User: The target is an archaeal HEPN domain-containing protein.

Target sequence: MDIESCLREGFLQKIKIERDLIEKELEEAKYDGGKAKRAFEEGDFKWSIVKSYYSMFHAARAVLFSLGLKERRHFAIRVVLEDLNAKGKLESRFISDFSAALGAREDANYRYTYSQETAAYLLRAAGDFLARMKRLAKKL

Starting nanobody, numbered sequentially along the chain: QVQLVESGGGLVQPRGSLRLSCAASGFTSPPLLMSWYRQAPGKEREMVSTILSSGKIINYSDSVKGRFTISRDNAKNTVYLHMNSLKPEDTAVYYCNAVSRSGSPWGQGTQVTVSS

Structure prediction before any mutation:
Amino acid sequence: MDIESCLREGFLQKIKIERDLIEKELEEAKYDGGKAKRAFEEGDFKWSIVKSYYSMFHAARAVLFSLGLKERRHFAIRVVLEDLNAKGKLESRFISDFSAALGAREDANYRYTYSQETAAYLLRAAGDFLARMKRLAKKL
Amino acid sequence: QVQLVESGGGLVQPRGSLRLSCAASGFTSPPLLMSWYRQAPGKEREMVSTILSSGKIINYSDSVKGRFTISRDNAKNTVYLHMNSLKPEDTAVYYCNAVSRSGSPWGQGTQVTVSS
Repeated sequence: MDIESCLREGFLQKIKIERDLIEKELEEAKYDGGKAKRAFEEGDFKWSIVKSYYSMFHAARAVLFSLGLKERRHFAIRVVLEDLNAKGKLESRFISDFSAALGAREDANYRYTYSQETAAYLLRAAGDFLARMKRLAKKL
Repeated sequence: QVQLVESGGGLVQPRGSLRLSCAASGFTSPPLLMSWYRQAPGKEREMVSTILSSGKIINYSDSVKGRFTISRDNAKNTVYLHMNSLKPEDTAVYYCNAVSRSGSPWGQGTQVTVSS
């Protein structure tokens, strides 16, 4: 599935590019990253994983908003990130980390499966992801 | 409180080898993962490799696969980066990072220069 199909099917919508909305998403990404860090340090690895995912979600949304796009389904975020990778604008590692975070959040919430090592990895990955999305949004 | 100290950088010829070390101290429990990053002049810092406390290697960046090896000595709280077949594009400051409940510090970096 590609961006044009997602627009046709209503999984993505075009929006007006608003700097304030982009900055708000980046601020929310930073906020959730901070919550993930505090949860991790307190030993709440389930919550740390969940907040790491939402940090990455908001960081990716800032990139979508910079492209004049808004997701109506979460999978559409990955579609946009894959398009950026195909255009040479985003390294494949960040798509892999986003997918891993989504899977780990689902495992933590619905399968009660969460580990210190997974939480540690995603905490670091979310920080790297936010930094990369900020740089990407700025150049778009 | 928590500290990482990188060492082992230097000037090396192309196709040469180098071993970097990153010693961790001040952690109340061993770091859950340790990573090498690098930053070339004018470029963003990039991940090179990550190793878990279990010894499992999570990743190598595509640019270093087959040439670099990460390893870890938990008894010494030290991570190593064994660099072989070095190329001029490997020239960068190499940073160590750890993630633990006691903190997630960065080292100050060690310079690697691969001369042409």

All structures and effects on binding here come from computed models of the complex, not from measurements.

What does S35A+S104F do to the nanobody?

Model: It comes out ahead in the prediction and becomes the baseline. In CDR3, S104 has no lasting contact, whereas F104 lies against the target's K37, F40, E41 and L123. In CDR1, A35 gives up serine's hydrogen bond to target R124, while binder S53 and S54 gain hydrogen bonds to target E117. Burying an aromatic ring against nonpolar surface plausibly helps, though neither mutation is tested alone.

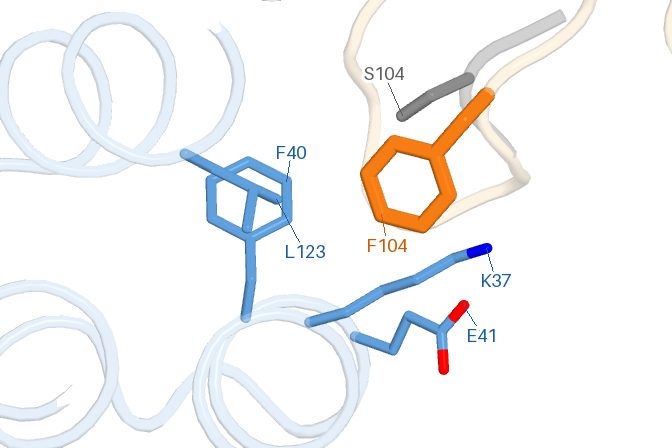
S104F beside target K37, F40, E41 and L123, with the old side chain gray, the new one orange and target residues blue. Each close-up shows one of several predicted models, with close polar atoms joined by dashes; a bond that most other predictions lack is treated as absent in the text.

User: What about N59D in CDR2?

Model: This is expected to enhance affinity, so it joins the baseline. N59 hydrogen-bonds to the target's Y121, while the negatively charged D59 forms a salt bridge with its R93. That pairing seems to outweigh both the old bond and the hydrogen bonds that binder S53 and S54 lose to target E117.

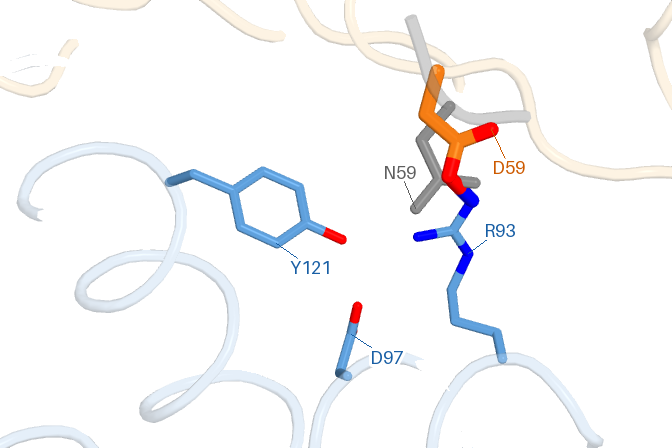
N59D with target R93, D97 and Y121.

User: How does L52F+D59R fare?

Model: It ranks far lower and is dropped. In CDR2, F52 touches target E117 just as leucine does. R59 trades the salt bridge with target R93 for one with D97, and hydrogen-bonds to Y121. It also rests against R93, so repulsion between like charges may contribute, as may the added bulk at 52.

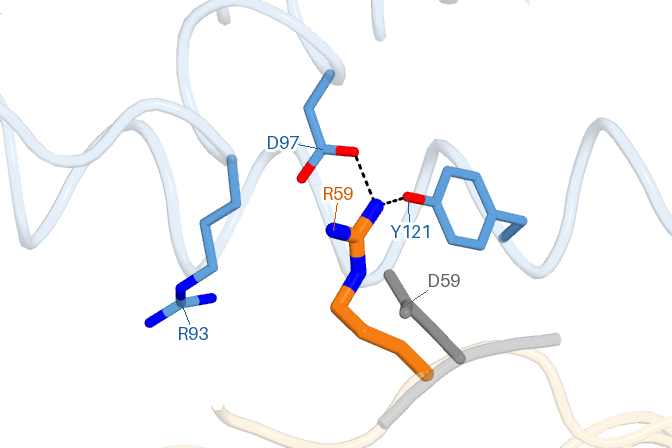
D59R with target R93, D97 and Y121.

User: And T50E?

Model: The prediction is essentially unchanged, and the baseline keeps T50. This CDR2 threonine rests against target R124, while glutamate forms a salt bridge with it and touches Y121. The cost of stripping water from the charges may cancel the benefit of pairing them.

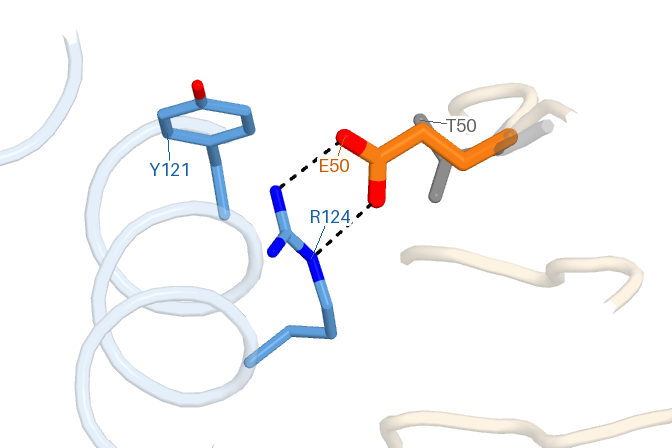
T50E with target Y121 and R124.

User: What happens with T50N+F104Y?

Model: The pair is predicted to bind more weakly and is not kept. N50 loses the contact with target R124 and only grazes Y121. Y104 retains the phenylalanine's neighbors and adds a hydrogen bond to target E41, but the nanobody shifts, and its R101 loses contact with target G43 and the backbone of E42. Either mutation could cause that shift.

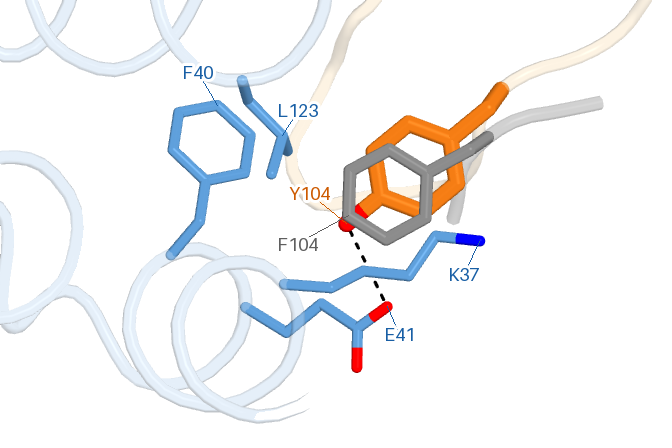
F104Y with target K37, F40, E41 and L123.

User: The next step is L52F+S100N.

Model: That falls far behind in the prediction, leaving the baseline intact. F52 reaches target Y121 as well as E117. In CDR3, S100 only brushes target F40 and E41, and N100 brushes just F40. Meanwhile, binder F104 loses target E41 and binder R101 loses G43, suggesting a disturbed CDR3. L52F has now appeared in two large drops, which makes it suspect, but each time it has a partner.

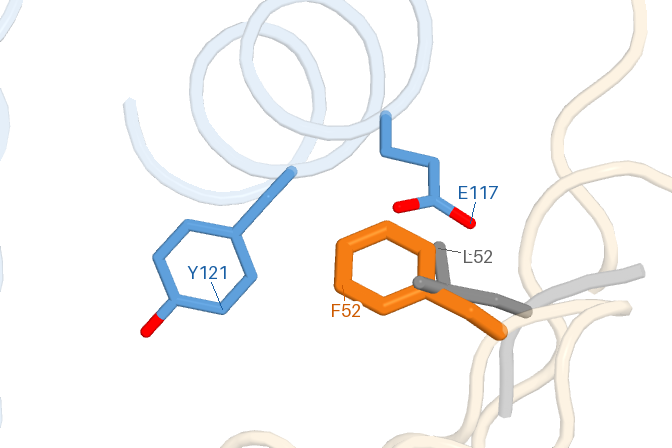
L52F with target E117 and Y121.

User: What does S100F+F104I give?

Model: It is expected to reduce affinity sharply and is set aside. The nanobody docks differently: I104 leaves the target's K37, F40, E41 and L123 for E117, T118 and Y121, and F100 makes a backbone hydrogen bond to T118. Removing the ring at 104, adding bulk at 100, or both may undermine the original fit.

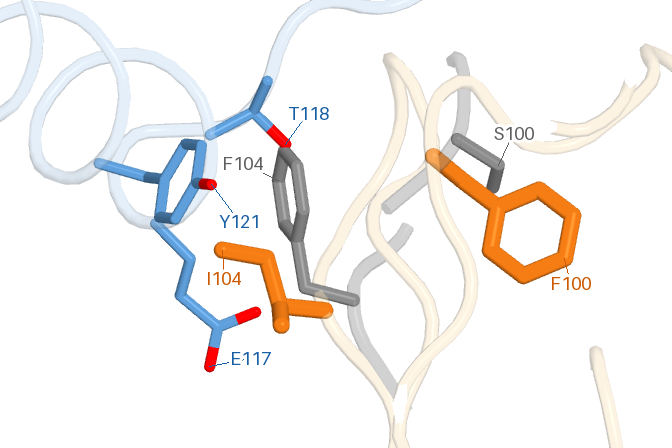
F104I and S100F with target E117, T118 and Y121, the old binder laid onto the new pose.

User: How about I58R+G103R?

Model: This variant ranks much lower and is discarded. I58 in CDR2 rests against target Y121, and G103 in CDR3 skims E41, but neither arginine finds a stable partner. Binder R101 also loses target G43. Glycine may give the loop a shape that arginine cannot easily adopt, though the two mutations cannot be separated here.

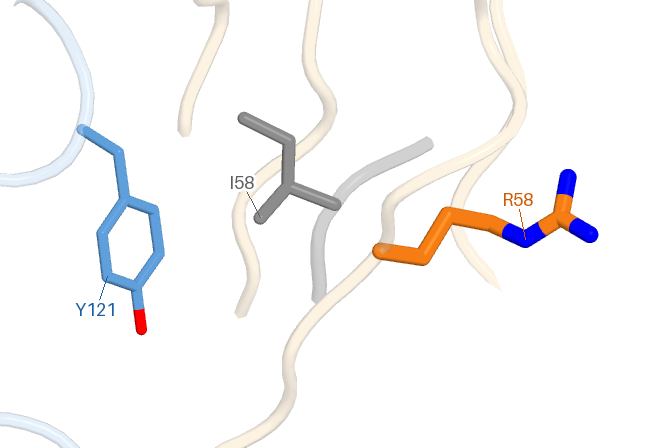
I58R with target Y121.

User: And I58L alone?

Model: It ranks level with the baseline, which retains I58. Leucine lies against target Y121 as isoleucine does, so the branching of this nonpolar side chain appears to matter little.

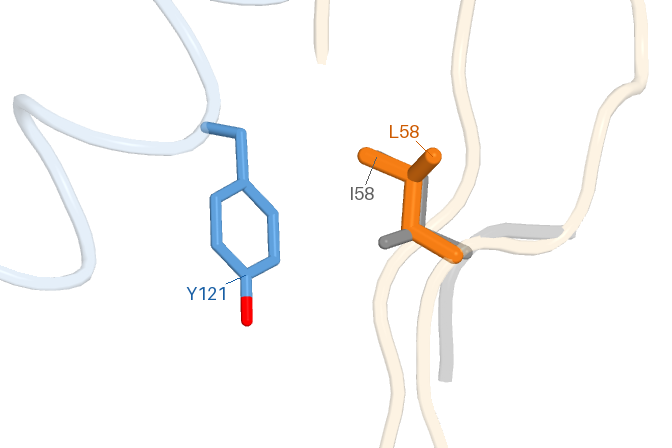
I58L with target Y121.

User: What about I58Y?

Model: Predicted affinity stays about the same, so it is not adopted. Tyrosine also meets target Y121, and binder S53 and S54 regain hydrogen bonds to target E117. Neither the larger ring nor those bonds bring a net gain.

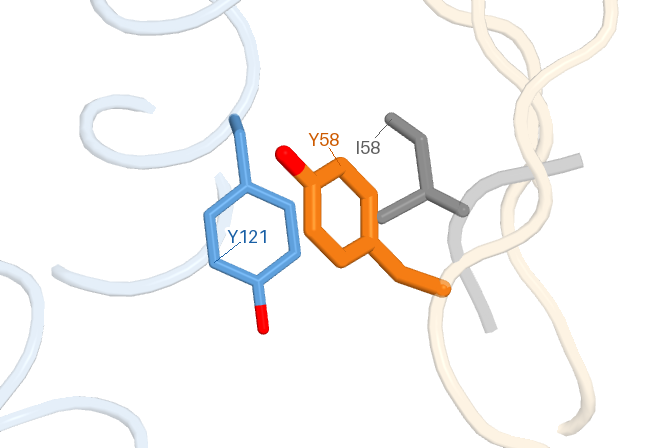
I58Y with target Y121.

User: Where does S100F+F104L land?

Model: Far behind in the prediction, so the baseline stands. F100 only grazes target F40, and L104 keeps L123 while losing K37, F40 and E41. Binder R101 gains target F45 but loses G43 and its hydrogen bond to the E42 backbone. Leucine seems unable to cover the surface that a flat ring does, although F100 may share the blame.

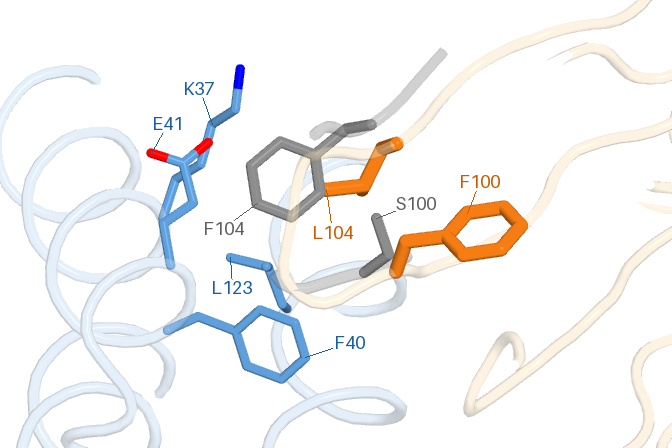
F104L and S100F with target K37, F40, E41 and L123.

User: What is the effect of A35K+F104L?

Model: It ranks far lower and is not carried forward. The model cannot place this nanobody reliably, so its contacts cannot be interpreted. In the baseline, A35 lightly touches target R124, where a long, positive lysine could crowd or repel. The ring at 104 is also gone, so the cause remains uncertain.

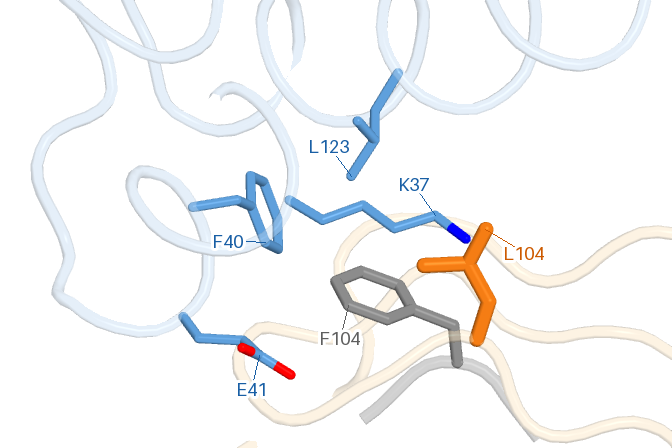
F104L with target K37, F40, E41 and L123, the variant laid onto the earlier design's pose.

User: How does T50D+I58E compare?

Model: It comes out roughly even in the prediction, and the baseline is unchanged. D50 keeps threonine's contact with target R124 and adds a salt bridge, while E58 lies against target Y121 in place of isoleucine. As with T50E, pairing with R124 shows no net benefit, although opposing effects of the two mutations could cancel.

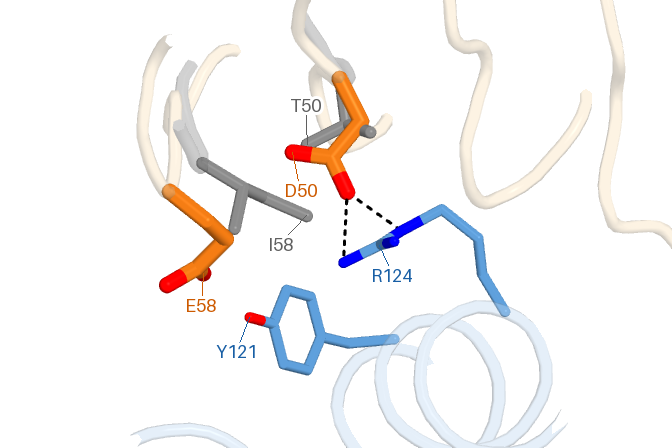
T50D and I58E with target Y121 and R124.

User: What about S54R+S102N?

Model: This pair is predicted to bind more tightly and becomes the baseline. Neither 54 in CDR2 nor 102 in CDR3 has a lasting target contact before or after, and binder I58 loses its contact with target Y121. The contacts do not explain the gain, and neither mutation can be credited alone.

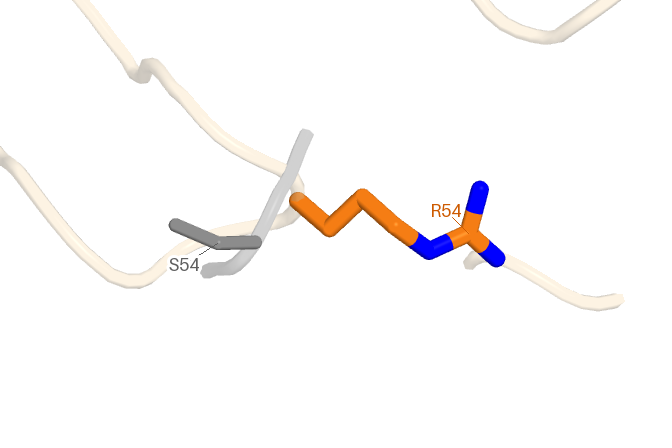
S54R, with no target residue close enough to be drawn.

User: What does F104W do?

Model: It is expected to reduce affinity greatly, so F104 stays. Tryptophan still meets target K37 and L123 but loses F40 and E41. Because it is the only mutation, this step shows directly that the prediction is sensitive to position 104. The larger double ring probably cannot settle where phenylalanine fits.

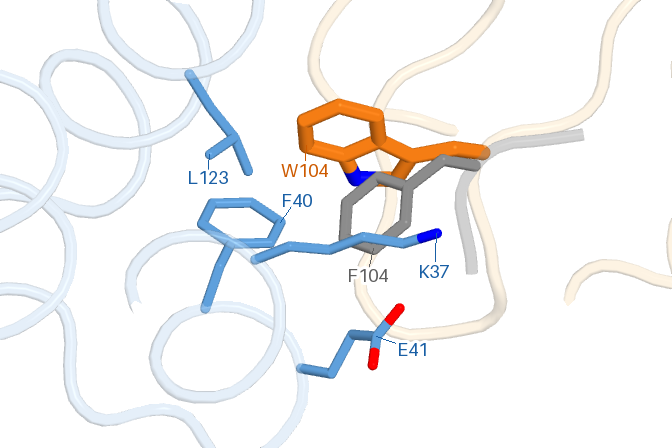
F104W with target K37, F40, E41 and L123.

User: And S100T+F104W?

Model: It ranks far below the baseline and is dropped. T100 just brushes target F40, and W104 retains only L123 from the phenylalanine's patch. Tryptophan alone already causes a large predicted loss, and threonine at 100 does not rescue it.

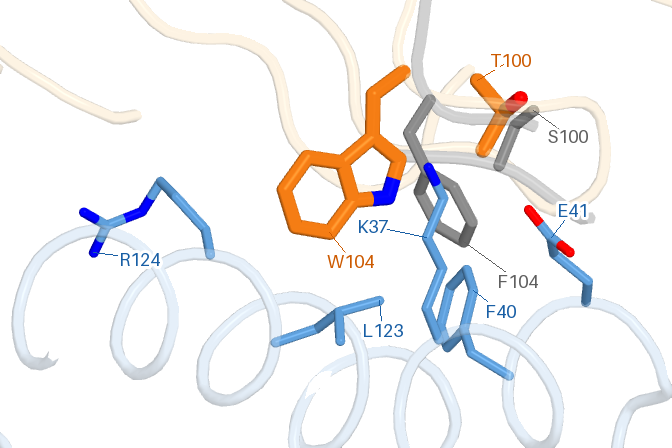
F104W and S100T with target K37, F40, E41, L123 and R124.

User: Which design is best overall?

Model: The one carrying S35A+S54R+N59D+S102N+S104F. It ranks far higher than the starting nanobody, and its interface is predicted with confidence.

Final sequence: QVQLVESGGGLVQPRGSLRLSCAASGFTSPPLLMAWYRQAPGKEREMVSTILSRGKIIDYSDSVKGRFTISRDNAKNTVYLHMNSLKPEDTAVYYCNAVSRNGFPWGQGTQVTVSS

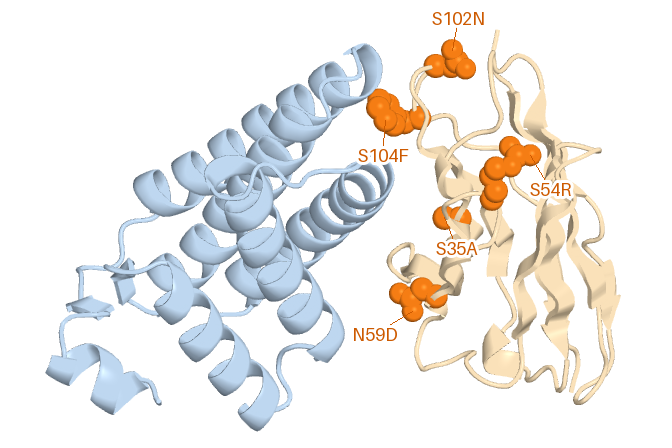
The whole final complex, with the target pale blue, the binder pale orange and side chains that differ from the start as orange spheres.

User: What does this target want from a binder?

Model: The predictions favor phenylalanine at binder position 104, against the target's helical patch of K37, F40, E41 and L123. They also favor aspartate at 59, paired with target R93.

Several unchanged residues support these, though their alternatives are untested. Binder L32, L33 and V99 provide nonpolar cover around target A120, and R101 hydrogen-bonds to the backbone of target E41 and E42. From the framework, Y37 hydrogen-bonds to target D128, E44 touches R135, and M47 and the Y60 backbone meet R93.

Position 58 tolerates isoleucine, leucine or tyrosine, and an acid at 50 brings no predicted advantage over threonine despite its salt bridge. R54 and N102 are favored together for reasons the contacts do not reveal.

The clearest thing to avoid is tryptophan at 104. Tyrosine, leucine and isoleucine there also rank lower, though always alongside another mutation. The same caveat applies to phenylalanine at 52, larger residues at 100, lysine at 35, and arginine at 58, 59 or 103. The predictions therefore favor keeping L52 and the small A35, S100 and G103 around an interface anchored by F104 and D59.